Designing a nanobody against a Eubacteriales helix-turn-helix protein

The target is a DNA-binding helix-turn-helix protein from Eubacteriales.

Target sequence: MGVKNRLKEIRMREFMKNSSEFANFIGISLSTYSQIESNKQQGNIETILKISTALNRKVEDIWYLED

Starting nanobody, numbered sequentially rather than by an antibody scheme: QVQLVESGGGLVQAGGSLRLSCAASGSISSINTMGWYRQAPGKERELVAAIIVGNGRTYYADSVKGRFTISRDNAKNTVYLQMNSLKPEDTAVYYCAASLRATLDRYWGQGTQVTVSS

Backbone model:
Amino acid sequence: MGVKNRLKEIRMREFMKNSSEFANFIGISLSTYSQIESNKQQGNIETILKISTALNRKVEDIWYLED
Amino acid sequence: QVQLVESGGGLVQAGGSLRLSCAASGSISSINTMGWYRQAPGKERELVAAIIVGNGRTYYADSVKGRFTISRDNAKNTVYLQMNSLKPEDTAVYYCAASLRATLDRYWGQGTQVTVSS
């Protein structure tokens, strides 16, 4: 069981933009965004809330647990 | 379910303007993002502009920045695309789309043709 996210799906399907443009839209560094999107790190709570607020989506609607 | 109805397309000369409208009905309180996409013959559908309903943030394709403006009338649940300084390459079928808040389910309108003559 681990944490998964829908960031790539949101980025590609809703915005059709590369990671750099999307990170800029959200307001965080590309390096941080890329690691979070690829699940290499989960990000601290401040970063998670910045992403959630920028997209106007609840944290649990972006991140979820998968068995 | 969400239903989207586009209007406002037509034929216009280069340099001209058009305003597209998209009225949303049904489960409209579930909508998170609304946007305009376009598809020219033989090409894939591409994003033109999007607006996040809850916070009003907008996003534009580079090819339309400075020429197109997306806006929303909250009272009418309608989004608009004001297209100025139109170019022949803007010729396409324009589709309105909506994405839901709790899921990423997306709904599409029927499309409206925009033709820009040189």

None of these binders has been made or assayed; all structures and binding effects are predictions.

1. Binder Asn32 hydrogen-bonds to the target's Leu55 backbone and Asn56 and rests against its Arg57. Binder Thr33 grazes target Glu14 and Arg57, while binder Tyr59 lies against target Phe15, Lys17 and Phe25. What do Asn32 to His, Thr33 to Lys and Tyr59 to Arg together do to affinity? They lower predicted affinity sharply from the starting design. No reliable binding arrangement emerges, and no single swap can be blamed.

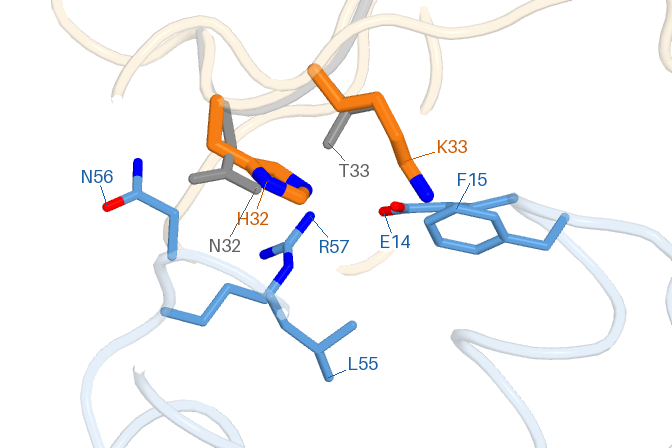
Asn32 to His and Thr33 to Lys, overlaid on the earlier pose near target Glu14, Leu55, Asn56 and Arg57, with old side chains gray, new ones orange and target residues blue. Throughout, dashed lines are the polar contacts of just the one model drawn; a bond that most other predictions lack is treated as absent in the text.

2. Binder Asn32 to Phe, alone, replaces the amide that bonds to target Leu55 and Asn56. True or false: this design binds less tightly than the starting one? True, it is predicted to bind far less tightly. Its placement is uncertain, probably because a bulky ring cannot supply those hydrogen bonds.

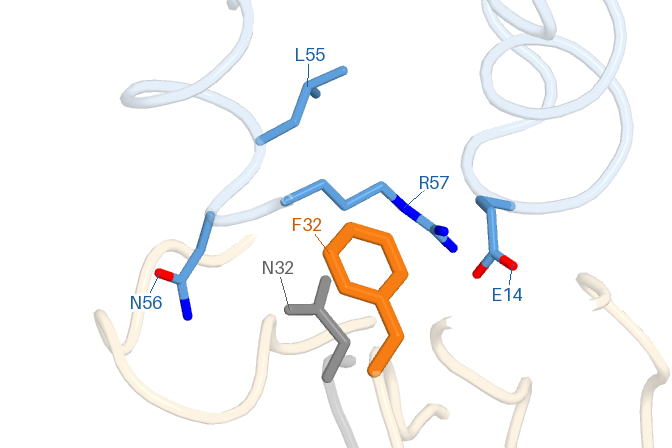
Asn32 to Phe beside target Glu14, Leu55, Asn56 and Arg57.

3. Binder Ile52 sits against target Phe25, Leu55 and Asn56, binder Gly54 brushes target Asn56, and binder Leu104 lies on target Arg6, Glu9 and Ile10. What verdict would you give Ile52 to Thr, Gly54 to Leu and Leu104 to Glu? Very unfavourable; predicted binding drops steeply. The model finds no convincing complex. Making two hydrophobic contact residues polar may contribute.

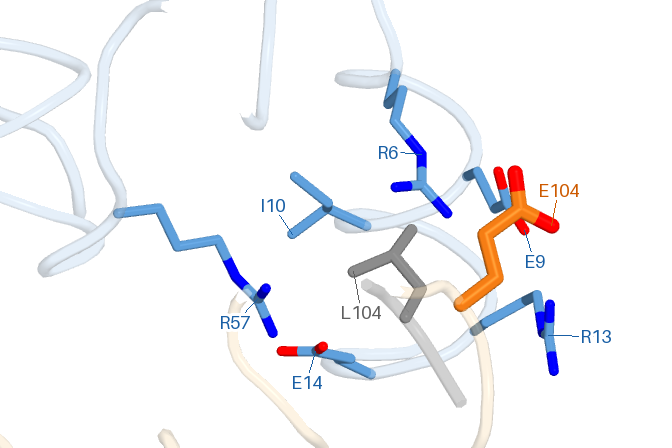
Leu104 to Glu, overlaid on the earlier pose near target Arg6, Glu9 and Ile10.

4. Binder Ile52 and Tyr59 both touch target Phe25, and binder Leu104 meets the helix carrying target Ile10. Could you check whether Ile52 to Val, Tyr59 to Arg and Leu104 to Val give the target a stronger partner? No, a much weaker one is predicted, with no dependable pose. The valines may be too short, though their effect cannot be separated from the arginine's.

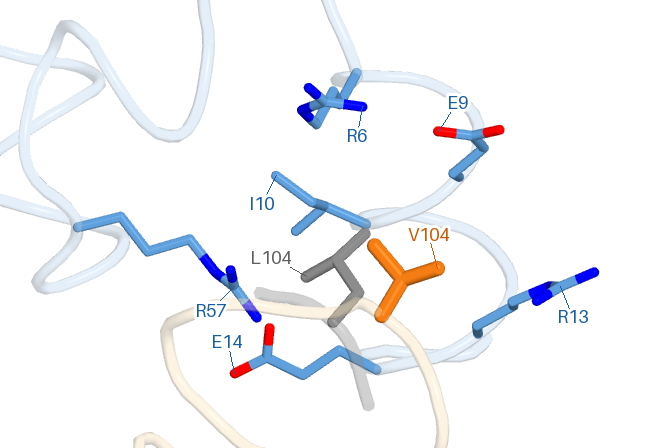
Leu104 to Val beside target Arg6, Glu9 and Ile10.

5. In the binder's CDR2 loop, Ala50 has no lasting contact, Gly54 skims target Asn56, and Asn55 hydrogen-bonds to the backbone of target Thr53 and Ala54. What is the impact of Ala50 to Ile, Gly54 to Ala and Asn55 to Leu? Predicted binding strength increases, and all three swaps carry forward in the best design so far. Binder Ile50 reaches target Glu14 and Phe15, and binder Leu55 leans on target Asn56, which binder Ala54 only skims. Binder Arg57 gains a hydrogen bond to the target's Ala54 backbone, and binder Ser99 gains one to target Arg57. These additions plausibly outweigh the lost asparagine bonds, but the credit belongs to the set.

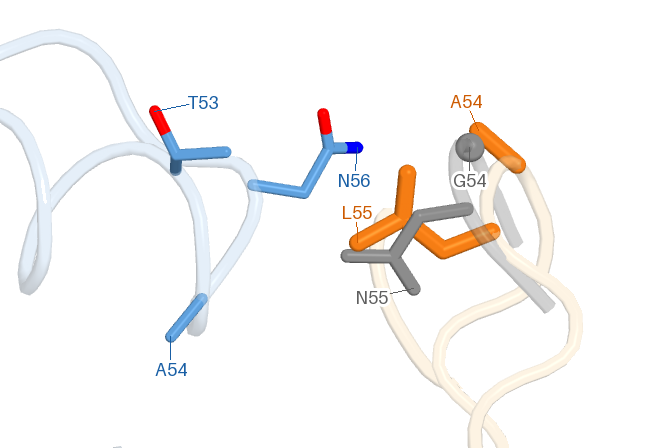
Asn55 to Leu and Gly54 to Ala beside target Thr53, Ala54 and Asn56.

6. Binder Asn32 and Ile52 both meet target Leu55 and Asn56, and binder Leu104 touches target Arg6, Glu9, Ile10 and now Arg57. Claim: Asn32 to Asp, Ile52 to Val and Leu104 to Ile improve on the best design so far. Agree or disagree? Disagree; modelled binding is far worse, and the binder cannot be placed with confidence. Although each swap looks conservative, aspartate lacks asparagine's hydrogen-bond donor, and the other two may spoil a close fit.

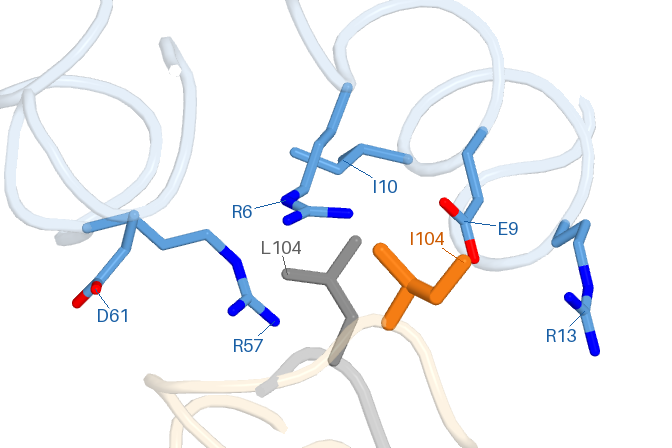
Leu104 to Ile, overlaid on the earlier pose near target Arg6, Glu9, Ile10 and Arg57.

7. Binder Arg57 lies against target Phe25 and hydrogen-bonds to the backbone of target Phe25 and Ala54. What does Arg57 to Leu do to affinity? It greatly lowers predicted affinity. The leucine keeps no consistent contact, and binder Asn32 stops resting on target Arg57. The site seems to need arginine's reach and hydrogen-bond donors.

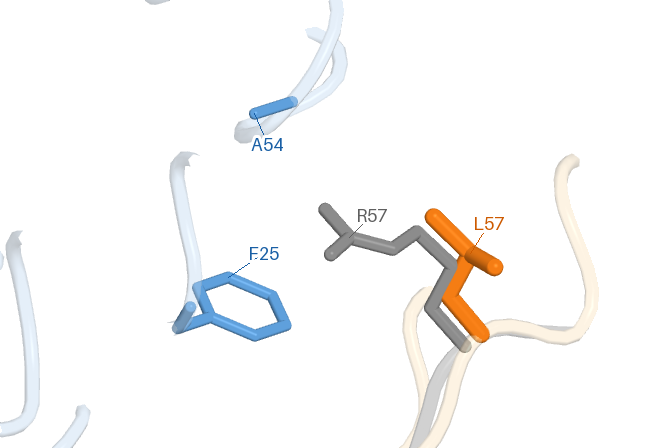
Binder Arg57 to Leu beside target Phe25 and Ala54.

8. Binder Ile50 touches target Glu14 and Phe15, binder Arg57 bridges target Phe25 and Ala54, and the backbone of binder Arg101 bonds to target Arg57. True or false: Ile50 to Ala, Arg57 to Asn and Arg101 to Gly loosen binding? True, computed binding is much weaker. No trustworthy pose is available to explain it, though losing packing and hydrogen bonds together is a likely cause.

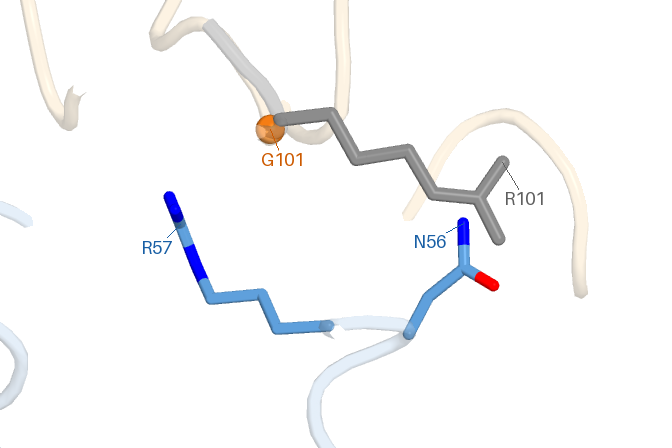
Arg101 to Gly beside target Asn56 and Arg57.

9. Binder Arg57 to Asn now comes alone, replacing the link to target Phe25 and Ala54. What is your verdict? Unfavourable; predicted binding goes down. The asparagine finds no steady partner, and binder Ile52 loses target Phe25. Like leucine, asparagine is probably too short. The larger loss in design 8 suggests that one or both of its other swaps also cost something.

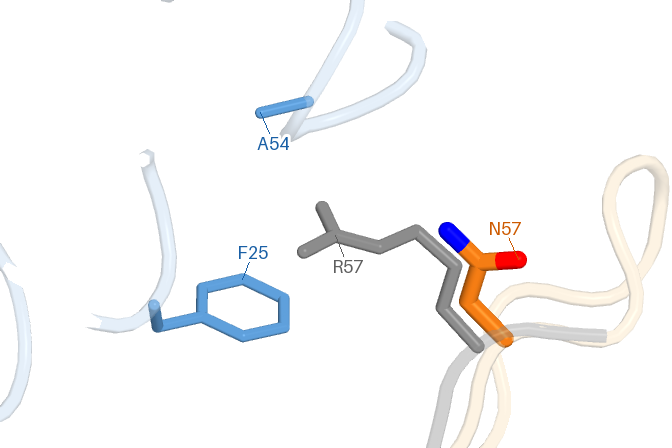
Binder Arg57 to Asn beside target Phe25 and Ala54.

10. In the binder's CDR3 loop, Ser99 hydrogen-bonds to target Glu14 and Arg57, Arg101 bonds through its backbone to target Arg57, and Leu104 covers the patch around target Ile10. Do Ser99 to Asn, Arg101 to Ala and Leu104 to Phe make a stronger partner? No, a weaker one is expected. Binder Ala101 keeps the backbone bond, and binder Phe104 contacts target Arg6, Ile10, Arg57 and Asp61, adding a backbone bond to target Arg13. Binder Asn99 merely rests on target Glu14, so the lost serine bonds may be part of the cost.

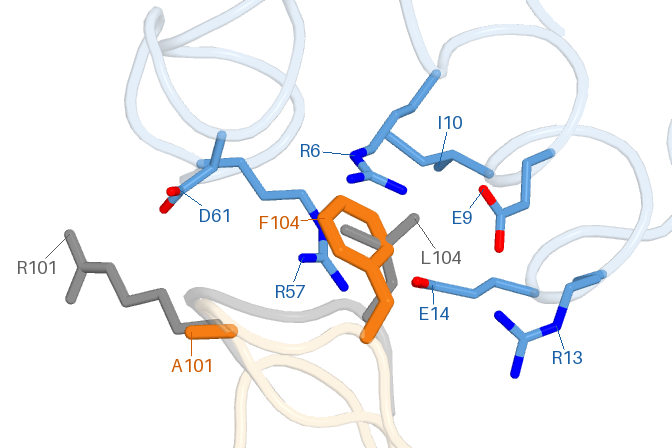
Leu104 to Phe and Arg101 to Ala beside target Arg6, Ile10, Arg13, Arg57 and Asp61.

11. Binder Leu100 and Arg101 offer their backbones to target Arg57, while binder Arg106 hydrogen-bonds to the backbone of target Arg13. What is the impact of Leu100 to Gly, Arg101 to Gly and Arg106 to Leu? Predicted binding strength decreases. The glycines keep the backbone bonds, but binder Leu106 only grazes target Arg13 and Glu14. The missing bond, a floppier loop, or both could be responsible.

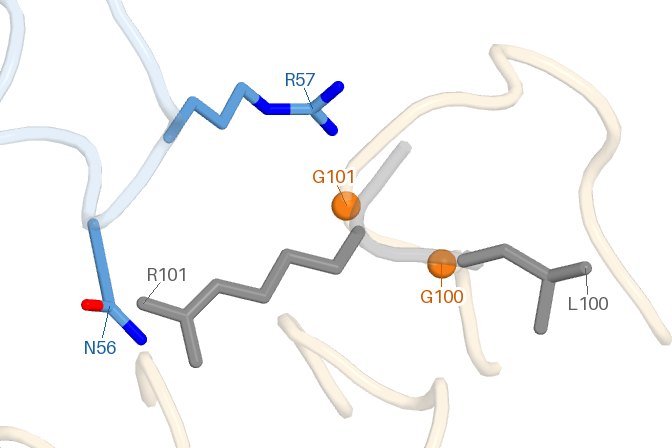
Arg101 to Gly and Leu100 to Gly beside target Asn56 and Arg57.

12. Binder Ile52 nestles against target Phe25, Leu55 and Asn56, binder Ser99 bonds to target Glu14 and Arg57, and binder Leu100 bonds through its backbone to that arginine. Claim: Ile52 to Phe, Ser99 to Pro and Leu100 to Gly make a better binder. Do you agree? Disagree; it is predicted to bind far worse, with no settled placement. The ring may crowd its site, and proline removes a hydroxyl while constraining the loop.

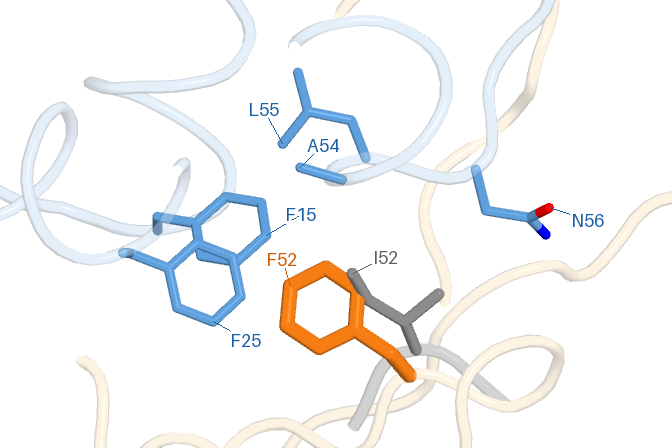
Ile52 to Phe, overlaid on the earlier pose near target Phe25, Leu55 and Asn56.

13. In the best design so far, binder Tyr59 lies against target Lys17 and Phe25. What does Tyr59 to Ala do to affinity? It raises predicted affinity greatly, and the swap is kept. Binder Ala59 touches target Phe15 and Phe25, and the backbone of binder Tyr60 gains a hydrogen bond to target Lys17, although binder Ser99 loses its bond to target Arg57. Removing the ring probably lets this strand sit closer to the target.

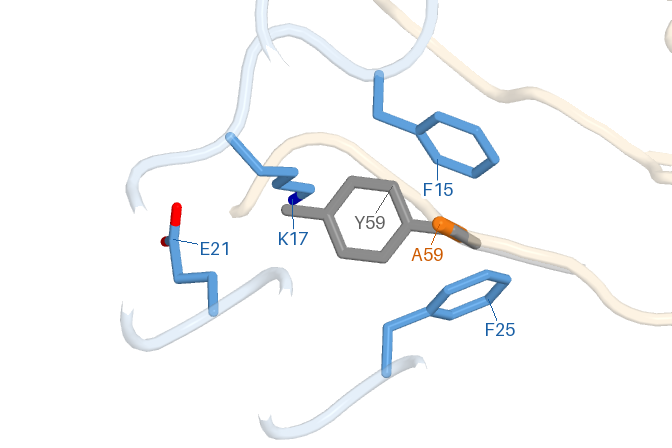
Tyr59 to Ala beside target Phe15, Lys17, Glu21 and Phe25.

14. Binder Arg101 makes a backbone hydrogen bond to target Arg57. True or false: with Arg101 to Gln, the design binds less tightly than the best design so far? False; predicted binding is roughly equal, and the swap is not kept. The bond persists, presumably because it does not involve the binder's side chain.

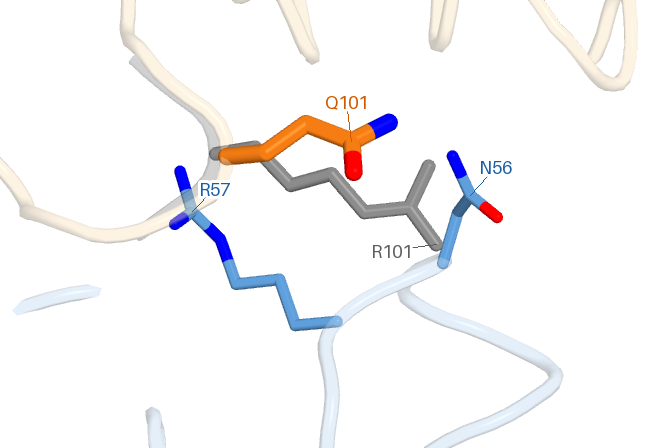
Arg101 to Gln beside target Asn56 and Arg57.

15. Binder Leu55 leans on target Asn56. What verdict would you give Leu55 to Ile? Neutral; computed binding is flat, so leucine stays. Isoleucine makes the same contact, suggesting that either shape serves at this size.

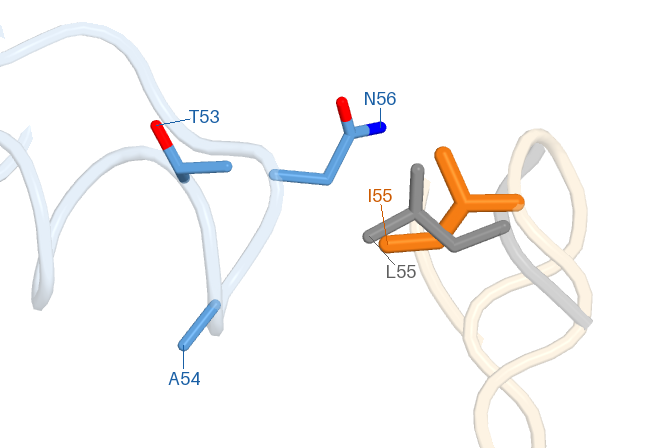
Binder Leu55 to Ile beside target Thr53, Ala54 and Asn56.

16. Binder Leu55 touches target Asn56, binder Leu100 bonds through its backbone to target Arg57, and binder Ala102 brushes target Arg57 and Asp61. Would Leu55 to Val, Leu100 to Tyr and Ala102 to Leu give a stronger partner? No, the prediction is a far weaker one. Binder Tyr100 and Leu102 add no contacts, binder Val55 loses steady contact with the target, and binder Leu104 leaves target Arg57. Valine may be too short, or the bulkier CDR3 may shift.

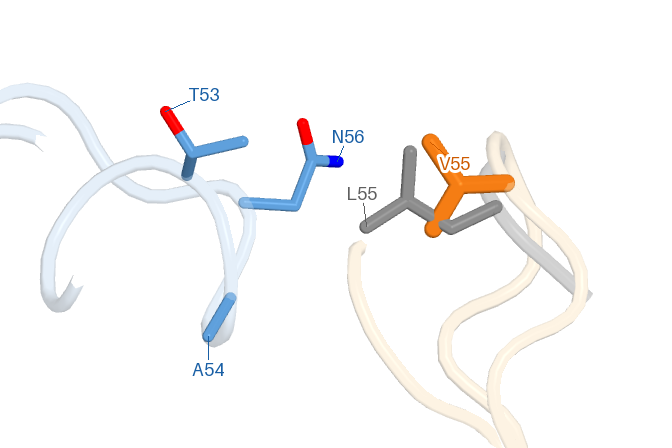
Binder Leu55 to Val beside target Thr53, Ala54 and Asn56.

17. Binder Leu104 rests on target Arg6, Glu9, Ile10 and Arg57. What is the impact of Leu104 to Arg alone? Predicted binding strength decreases sharply. The new arginine only skims target Asn56, Arg57 and Lys58, and binder Thr33 loses a hydrogen bond to target Glu14. A positive charge probably suits neither hydrophobic target Ile10 nor the nearby target arginines.

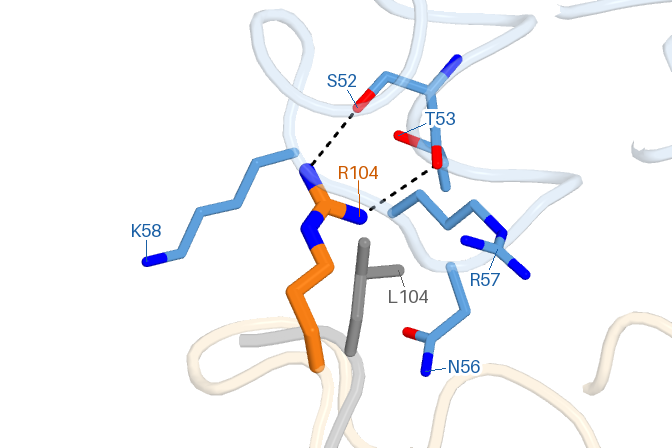
Leu104 to Arg, with the old binder laid onto the new pose near target Asn56, Arg57 and Lys58.

The best design overall is design 13, predicted to bind far better than the start. It carries Ala50 to Ile, Gly54 to Ala, Asn55 to Leu and Tyr59 to Ala.

Final sequence: QVQLVESGGGLVQAGGSLRLSCAASGSISSINTMGWYRQAPGKERELVAIIIVALGRTAYADSVKGRFTISRDNAKNTVYLQMNSLKPEDTAVYYCAASLRATLDRYWGQGTQVTVSS

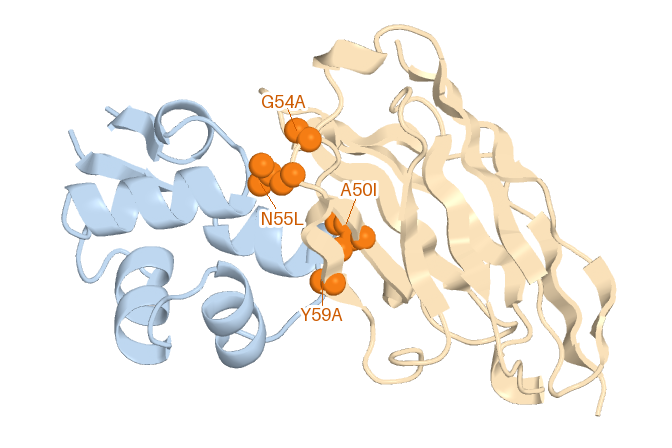
The final complex, with the target pale blue, the binder pale orange and side chains that differ from the start as orange spheres.

Against target Phe15 and Phe25, the predictions favour aliphatic binder side chains: isoleucine at 50 and 52 and, most clearly, a small alanine at 59. They also favour leucine or isoleucine at binder position 55, against target Asn56, and leucine at 104, against target Ile10.

The favoured polar anchors are binder Asn32 and Arg57, whose side chains hydrogen-bond to the target's backbone. Binder Ser99 and Arg106 look worth keeping too, although they, like Ile50 and Ile52, are only ever changed alongside other residues. Binder positions 100 and 101 hold target Arg57 through their backbones, and 101 accepts glutamine. Framework Tyr37 and Leu47 of the binder, never varied, cover target Met16.

The predictions argue against a bulky ring at binder position 32, shorter side chains at 57, a return to tyrosine at 59, and a charge, particularly arginine, at 104.